A binder for the cyclophilin-like domain-containing protein of Streptococcus constellatus faces a site of mixed chemistry. Its surface is formed mostly by strands, where the target's Y39, M42, Y69 and Y83 sit among polar residues such as E43, Q58, N81 and N82. Covering aromatic and aliphatic surface can drive association, but burying a polar group costs energy unless a new partner replaces the water it loses. All structures here were computed, and the effects on binding are estimates that have not been tested by experiment.

Target sequence: MQLTINGQIITVDWADNPTVTALYNQVKNQPIEIKVRDYASMEKVGKLPETLPSSNEQISTDAGDITLYNGRDLAFYYNPNNYSLTPIGKIQGMSKDEIRRLLTSQKEMTVRFSSTD

Starting 70-residue minibinder: MSYEERLAILVAENRRLLRRLRELKRRLAAAGGDSPEIKAEIASVEAELQEVVDRMFRLAREHEAWEESQ

A model of the two together, with the target as the first chain:
Amino acid sequence: MQLTINGQIITVDWADNPTVTALYNQVKNQPIEIKVRDYASMEKVGKLPETLPSSNEQISTDAGDITLYNGRDLAFYYNPNNYSLTPIGKIQGMSKDEIRRLLTSQKEMTVRFSSTD
Amino acid sequence: MSYEERLAILVAENRRLLRRLRELKRRLAAAGGDSPEIKAEIASVEAELQEVVDRMFRLAREHEAWEESQ
């Protein structure tokens, strides 16, 4: 499963849980593309087209964490939080400062999940 | 109180609790990871964070609904 943010390919260490499995199965059938916007100077957030099952854990998030709230609100963190959330993945190959610069570069960004061959 | 003012209050409380949690985790590590008192304080702060973040997300949903009704 591949992630792009504004067309830039992002390397992700995907979480191992039923929620990520469900996301992968949806993406295999049809790519998911959503708009994400800043919330509380912590995260870019947007809604998935369909609600996924939750696999909540108490998480201390930081720049690079990708999470799901209430099965539908997909978040890309660039500053810390602590909350019960479903882990989706963690961005790899970028420093925390690079992630913050990316995720705060525009008010609204487009994220796309697609299948890899 | 406006949405922005309400959110700012909650964000400030969220940041204060996150700083406190970080301090407690450092103290726990310094104590060798085995302090029931520090662990209890951490659990209490995490419970407060749960409540604050719940309020933040509820406020976001209420504001979103208000915008859709305009």

The binder met the target with two helices. Helix 1 ran past the target's P80, N81 and N82, while helix 2 lay against its Y39, Y69 and Y83. Each round mutated the working design, the best one so far, and was judged against it.

The first round combined E46->D and L49->S in helix 2. E46 had only grazed the target's Q58 and N82, and L49 had rested against N82. The pair was predicted to bind worse and was dropped. D46 formed a hydrogen bond to N82, but S49 hardly reached that residue, so the new bond may not have repaid the loss of the leucine's cover.

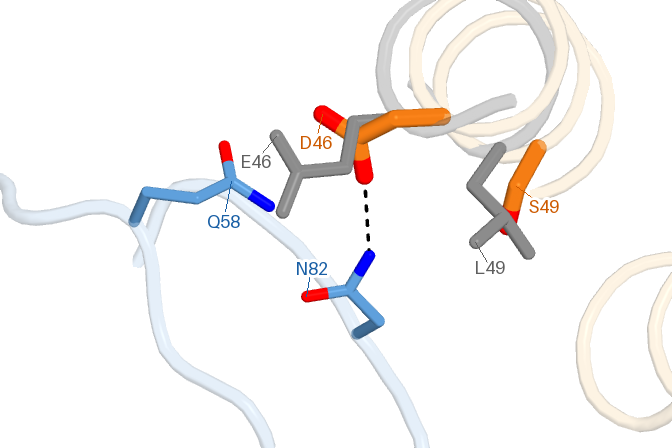
E46->D and L49->S near the target's Q58 and N82, with old side chains in gray, new ones in orange and target residues in blue. The close-ups each come from a single predicted structure, whose polar contacts are dashed; the text counts only contacts that most of the models share.

Round 2 placed E46->L and L49->M at the same two positions beside the target's Q58 and N82. This combination was computed to be strongly unfavorable. The variant could not be placed reliably on the target, leaving no contacts to explain the result or to separate the two mutations.

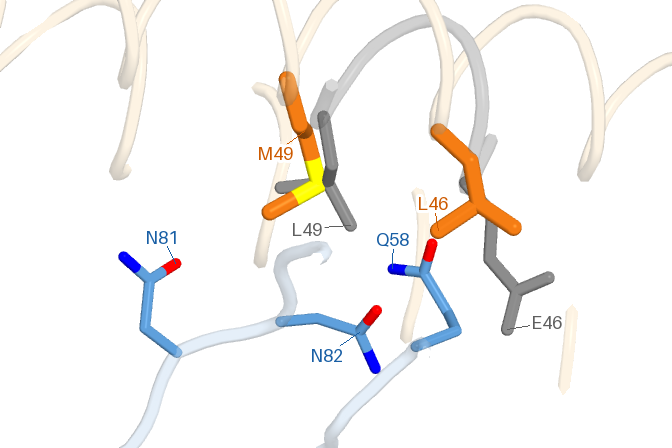
L49->M and E46->L near the target's Q58, N81 and N82.

In round 3, E46->L was joined by L18->K and E64->Y. L18, in helix 1, had lain against the target's N81 and N82, while E64, late in helix 2, had brushed its K47. The set was expected to hurt badly. Again no dependable binding mode emerged. Putting a charge where leucine had covered the target could be costly, although E46->L was common to both poorly placed variants.

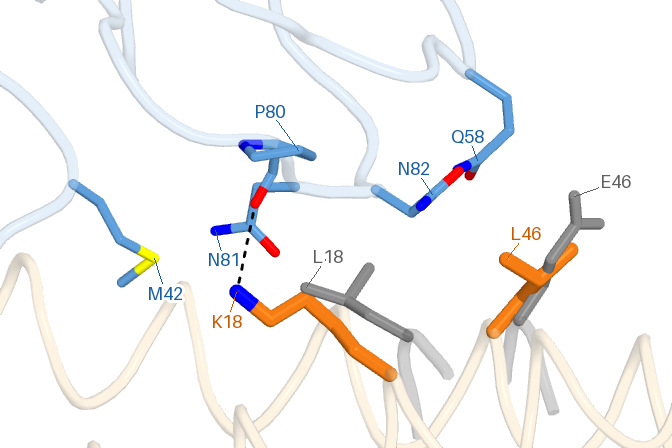
L18->K and E46->L with the target's M42, Q58, P80, N81 and N82.

Round 4 introduced R15->Y in helix 1 and A60->L in helix 2. R15 had hydrogen-bonded to the backbone of the target's P80, and A60 had sat against its Y39. Predicted binding was about unchanged, and the starting design was kept. Y15 met the target's M42, and L60 reached its V45 as well as Y39. Meanwhile, the binder's D54 switched its hydrogen bond from the target's Y83 to Y69, and K25 lost its bond to the target's S60. Gains and losses may have roughly canceled.

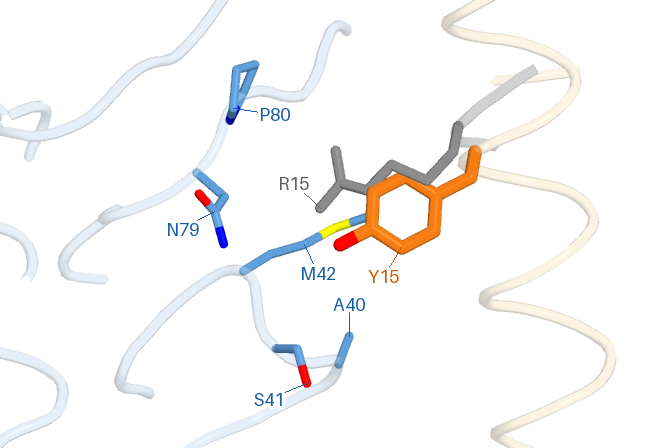
R15->Y beside the target's A40, S41, M42 and P80.

Round 5 paired R15->Q, at the position bonded to the target's P80, with V53->F, replacing a helix 2 valine that lay against the target's Y83. Together they were predicted to diminish binding sharply. Q15 made only a glancing contact with the target's M42. F53 reached the target's Y69 and Y83, but the binder's F57, one helical turn away, came off Y39 and Y83. The new ring may have crowded its neighbor out of place.

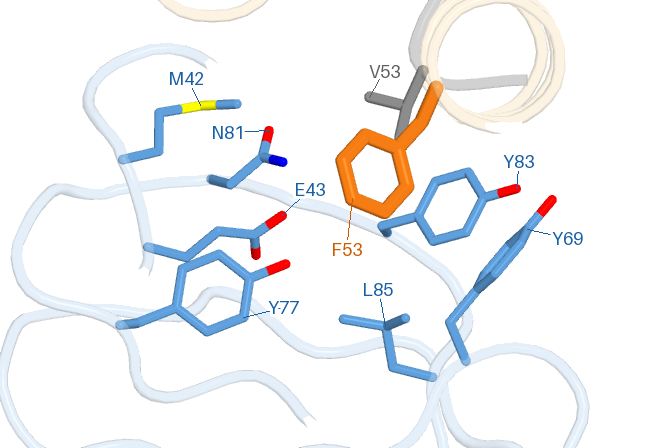
V53->F among the target's M42, E43, Y69, N81 and Y83.

Round 6 made one mutation, Q50->N, shortening a helix 2 side chain that leaned on the target's Y83. The variant was predicted to bind better and became the working design. N50 kept the Y83 contact and added hydrogen bonds to the target's Q58 and the backbone of its S84, although the binder's L7 left the target's Y39. Asparagine carries the same amide as glutamine on a chain one methylene shorter, which probably put that group at a better distance from its partners.

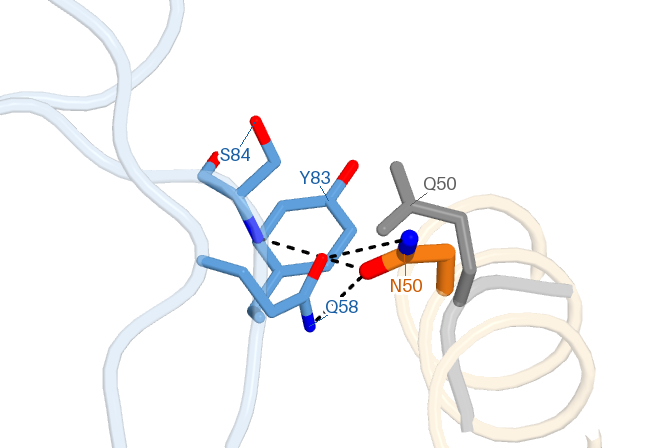
Q50->N with the target's Q58, Y83 and S84.

Round 7 tested E46->F alone, at a glutamate that now rested against the target's Q58. The mutation was computed to be unfavorable and was set aside. F46 covered both Q58 and N82 of the target, and salt bridges appeared from the binder's R61 and E64 to the target's D73 and K47, respectively. These gains do not explain the outcome, a reminder that added contacts need not mean a better design.

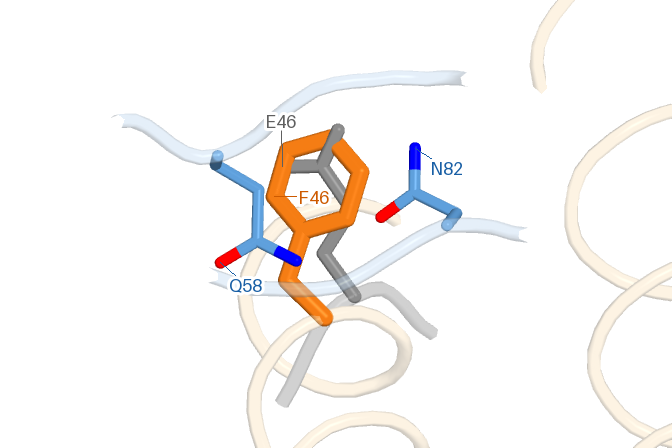
E46->F beside the target's Q58 and N82.

L18->D and V53->Y came together in round 8. The leucine had covered the target's N81 and N82, and the valine had touched its Y83. Binding was predicted to be much worse. D18 had no lasting contact with the target. Y53 spread across the target's M42, N81 and Y83 and hydrogen-bonded to its E43, but the binder's F57 again lost Y39 and Y83. Seeing this with both phenylalanine and tyrosine suggests that position 53 had too little room for a ring, although neither was tested alone.

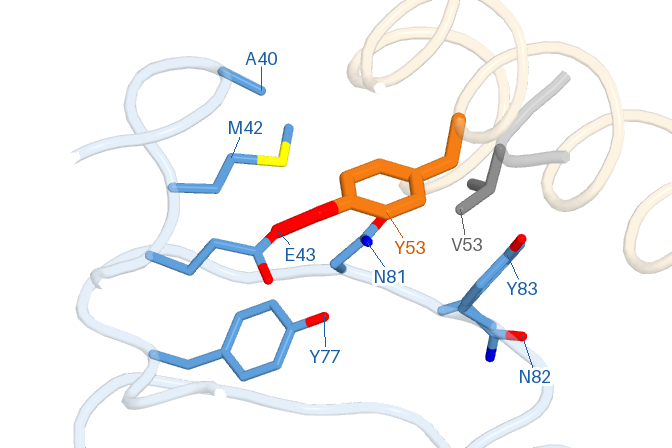
V53->Y among the target's M42, E43, N81 and Y83.

Round 9 brought K25->R, N50->V and R61->L. K25 had hydrogen-bonded to the target's S60, N50 had bonded to its Q58 and S84, and R61 had skimmed its Y69. The three were expected to hurt considerably. R25 preserved the bond to S60, and L61 found no consistent partner. V50 still touched the target's Y83, but a valine side chain cannot form hydrogen bonds, so losing the amide is a plausible part of the cause.

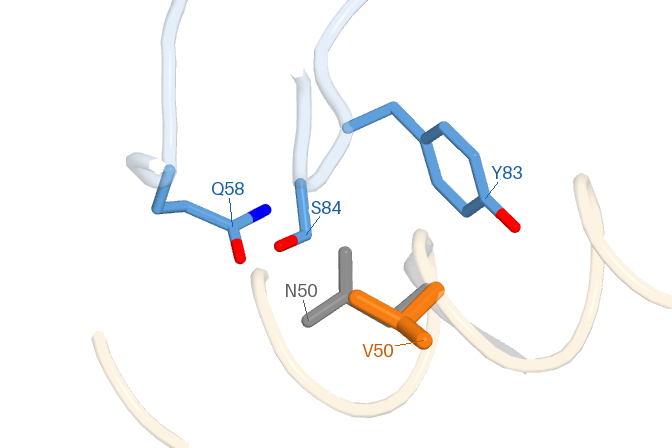
N50->V with the target's Q58, Y83 and S84.

In round 10 the mutations were L21->F, E46->H and D54->S. L21 had lain against the target's N82, E46 against its Q58, and D54 against its Y83, with a hydrogen bond as well. A large drop in binding was predicted. F21 and H46 kept the same partners, and S54 retained the hydrogen bond but no longer nestled against Y83. The binder's K25 also lost the target's S60, while R61 gained a salt bridge to the target's D73. These modest shifts do not clearly account for so large an effect.

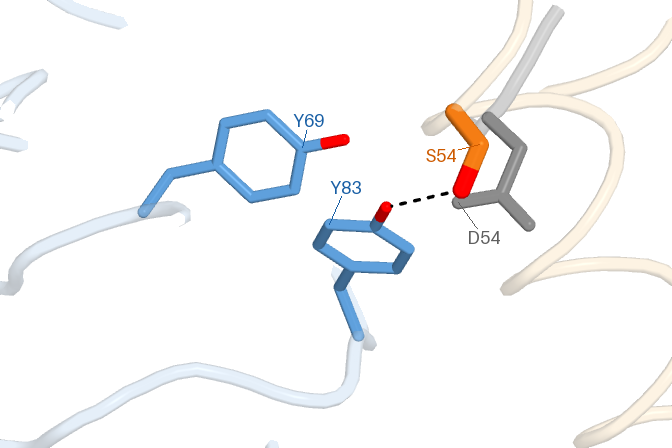
D54->S near the target's Y69 and Y83.

Round 11 reversed the charge next to the target's Q58 with E46->R. This was predicted to diminish binding, so the glutamate stayed. R46 rested against Q58 as its predecessor had and gained no new partner, leaving the reason unclear.

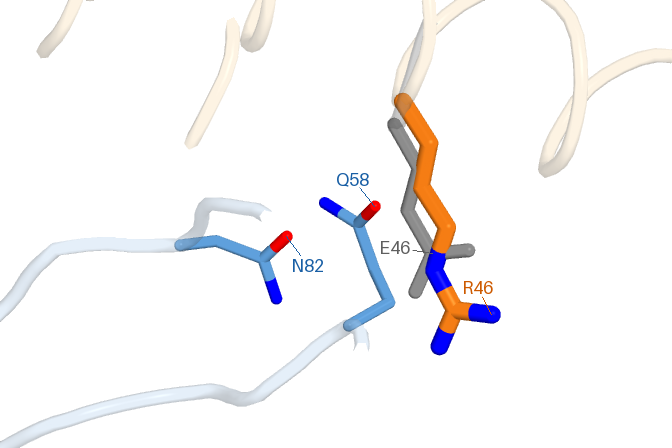
E46->R beside the target's Q58 and N82.

Round 12 exchanged isomers with L18->I, at the helix 1 position covering the target's N81 and N82. The mutation was expected to help and was carried forward. I18 touched the same residues, and the differences lay elsewhere. The binder's L7, V11 and R15 engaged the target's Y39, A40 and P80 backbone, respectively, while N50 lost its bond to the target's S84. Branching nearer the backbone may have subtly reseated helix 1.

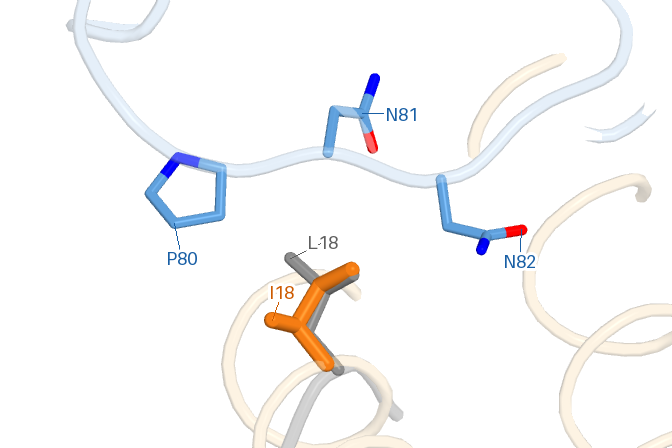
L18->I with the target's P80, N81 and N82.

Round 13 combined E46->F, V53->T and F57->H along helix 2. E46 had been only lightly touching the target's Q58 and N82, V53 had met its Y83, and F57 had sat among its Y39, M42, Y69 and Y83. The trio was predicted to boost binding, and all three entered the working design.

T53 kept the Y83 contact and hydrogen-bonded to the target's N81. H57 stayed among the tyrosines while bonding to the target's E43 and Y69, and F46 covered its Q58 and N82. Elsewhere, N50 regained the target's S84, and the binder's L7 and M56 shifted from the target's Y39 to A40. Threonine resembles valine in shape and histidine is still a flat ring, so both probably satisfied polar groups without crowding the site. No single mutation can be credited, and E46->F had been computed to be unfavorable alone in an earlier background.

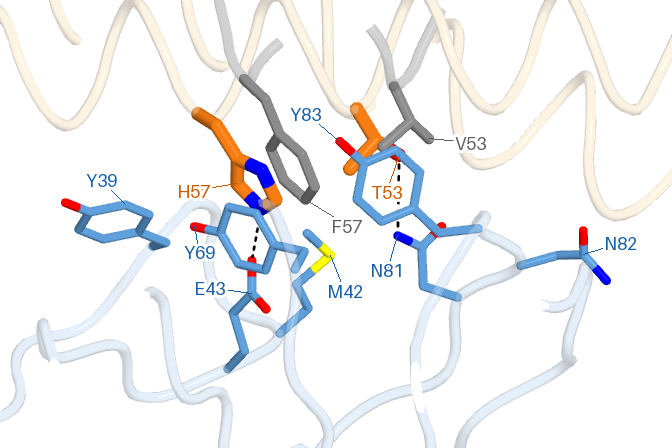
F57->H and V53->T with the target's Y39, E43, Y69, N81 and Y83.

Round 14 applied V11->I and I18->L in helix 1. V11 now scarcely reached the target's A40, and I18 touched only its N81. The pair was computed to be favorable and became the working design. I11 settled against A40, likely thanks to its extra carbon, and L18 covered both N81 and N82 of the target. Since isoleucine had been favored at position 18 earlier, either the preference depended on the surrounding residues or I11 supplied the gain.

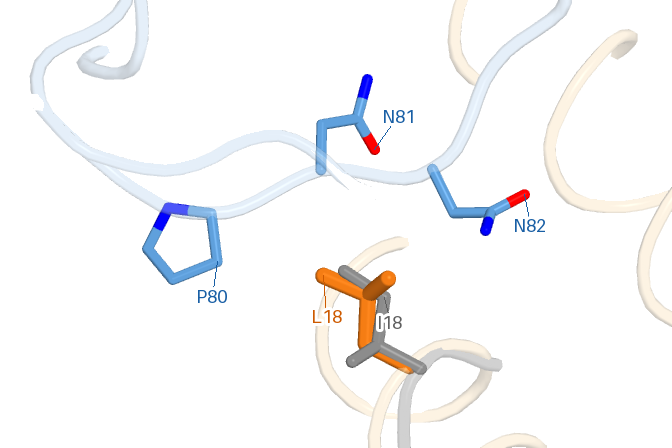
I18->L with the target's P80, N81 and N82.

Round 15 made F46->P, L49->K and E64->L. F46 had covered the target's Q58 and N82, and L49 had touched its N82. By this stage E64 formed a salt bridge with the target's R37 and a hydrogen bond with its Y39. The variant was predicted to bind far worse. P46 kept only Q58, K49 hydrogen-bonded to the target's N81 and N82 backbone, and L64 touched R37 and Y39 without either polar link. Those lost links, or the strain of a proline within a helix, could have outweighed the lysine's new bonds.

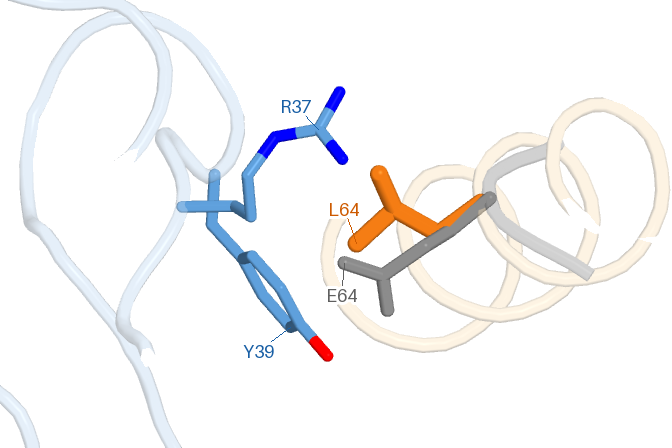
E64->L beside the target's R37 and Y39.

N14->T, L21->R and E64->W followed in round 16. N14 had hydrogen-bonded to the target's N81, L21 had rested against its N82, and E64 had held its R37 and Y39. The combination was computed to be highly unfavorable. No trustworthy placement was obtained, so the cause is uncertain, though each mutation changed the chemistry of an existing contact.

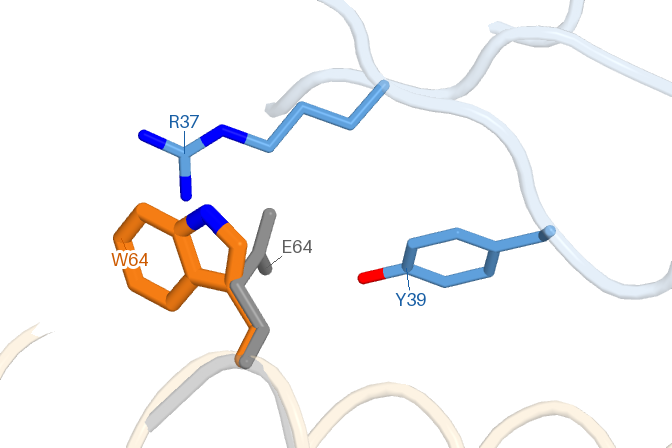
E64->W near the target's R37 and Y39, with the variant laid onto the earlier design's pose.

Round 17 tried M56->F, at a helix 2 methionine lying against the target's A40 and M42. This mutation was expected to hurt substantially. F56 kept both partners, but the binder's I11, L18 and R61 lost the target's A40, N82 and Y39, respectively. A rigid ring probably could not adapt as methionine did, and may have pushed the neighboring contacts apart.

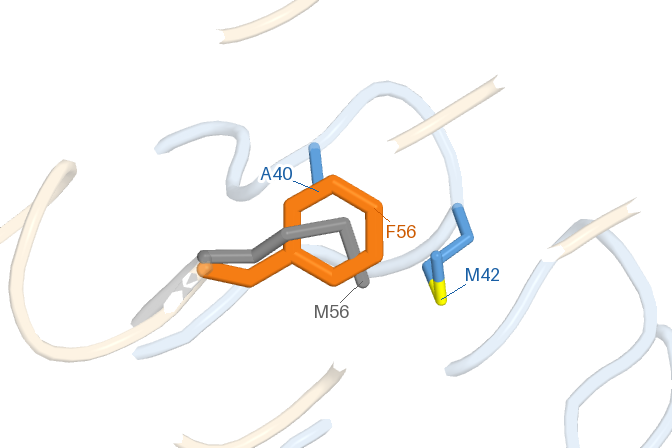
M56->F against the target's A40 and M42.

Round 18 applied N50->Q to the asparagine that touched the target's Y83 and bonded to its Q58 and S84 backbone. The mutation was predicted to diminish binding greatly and was discarded. Q50 retained Y83 and the S84 bond but lost the bond to Q58. Together with round 6, this suggests that the shorter amide was better placed to reach both partners.

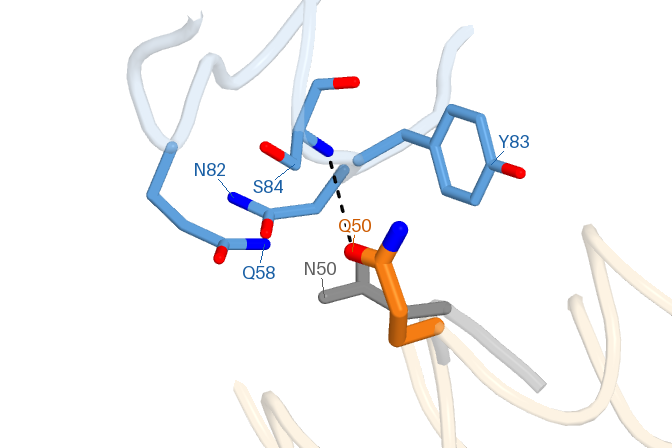
N50->Q with the target's Q58, N82, Y83 and S84.

The best design overall was the one from round 14, which differed from the start by V11->I, E46->F, Q50->N, V53->T and F57->H. It was predicted to bind far better than the starting design, with a confidently modeled interface.

Final sequence: MSYEERLAILIAENRRLLRRLRELKRRLAAAGGDSPEIKAEIASVFAELNEVTDRMHRLAREHEAWEESQ

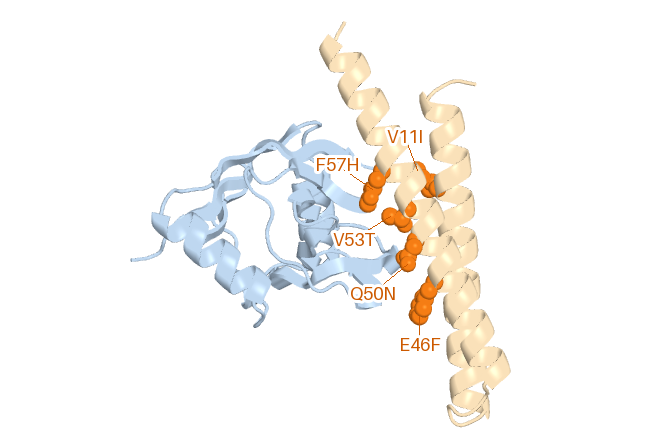
The whole final complex, with the target in pale blue, the binder in pale orange and side chains that differ from the start as orange spheres.

For this target, the predictions favor compact side chains on helix 2 that both cover the tyrosines and supply hydrogen bonds. The clearest case is asparagine at binder position 50, bridging the target's Q58 and S84 beside Y83. Threonine at 53 and histidine at 57, supported only as part of a set, pair with the target's N81 and with its E43 and Y69, while the binder's D54 holds Y83. Around this center, the favored design keeps aliphatic residues at 7 and 11 against the target's A40 and at 18, 21 and 49 over its N81 and N82, with flexible methionine at 56. It also retains N14 for the target's N81 and E64 for its R37 and Y39. Phenylalanine at 46 was acceptable in combination but showed no benefit alone.

The predictions argue most directly against a longer amide at 50 and phenylalanine at 56. On the weaker evidence of combined mutations, they also disfavor aromatic rings at 53, charges at 18, proline at 46 and nonpolar replacements at 50 or 64.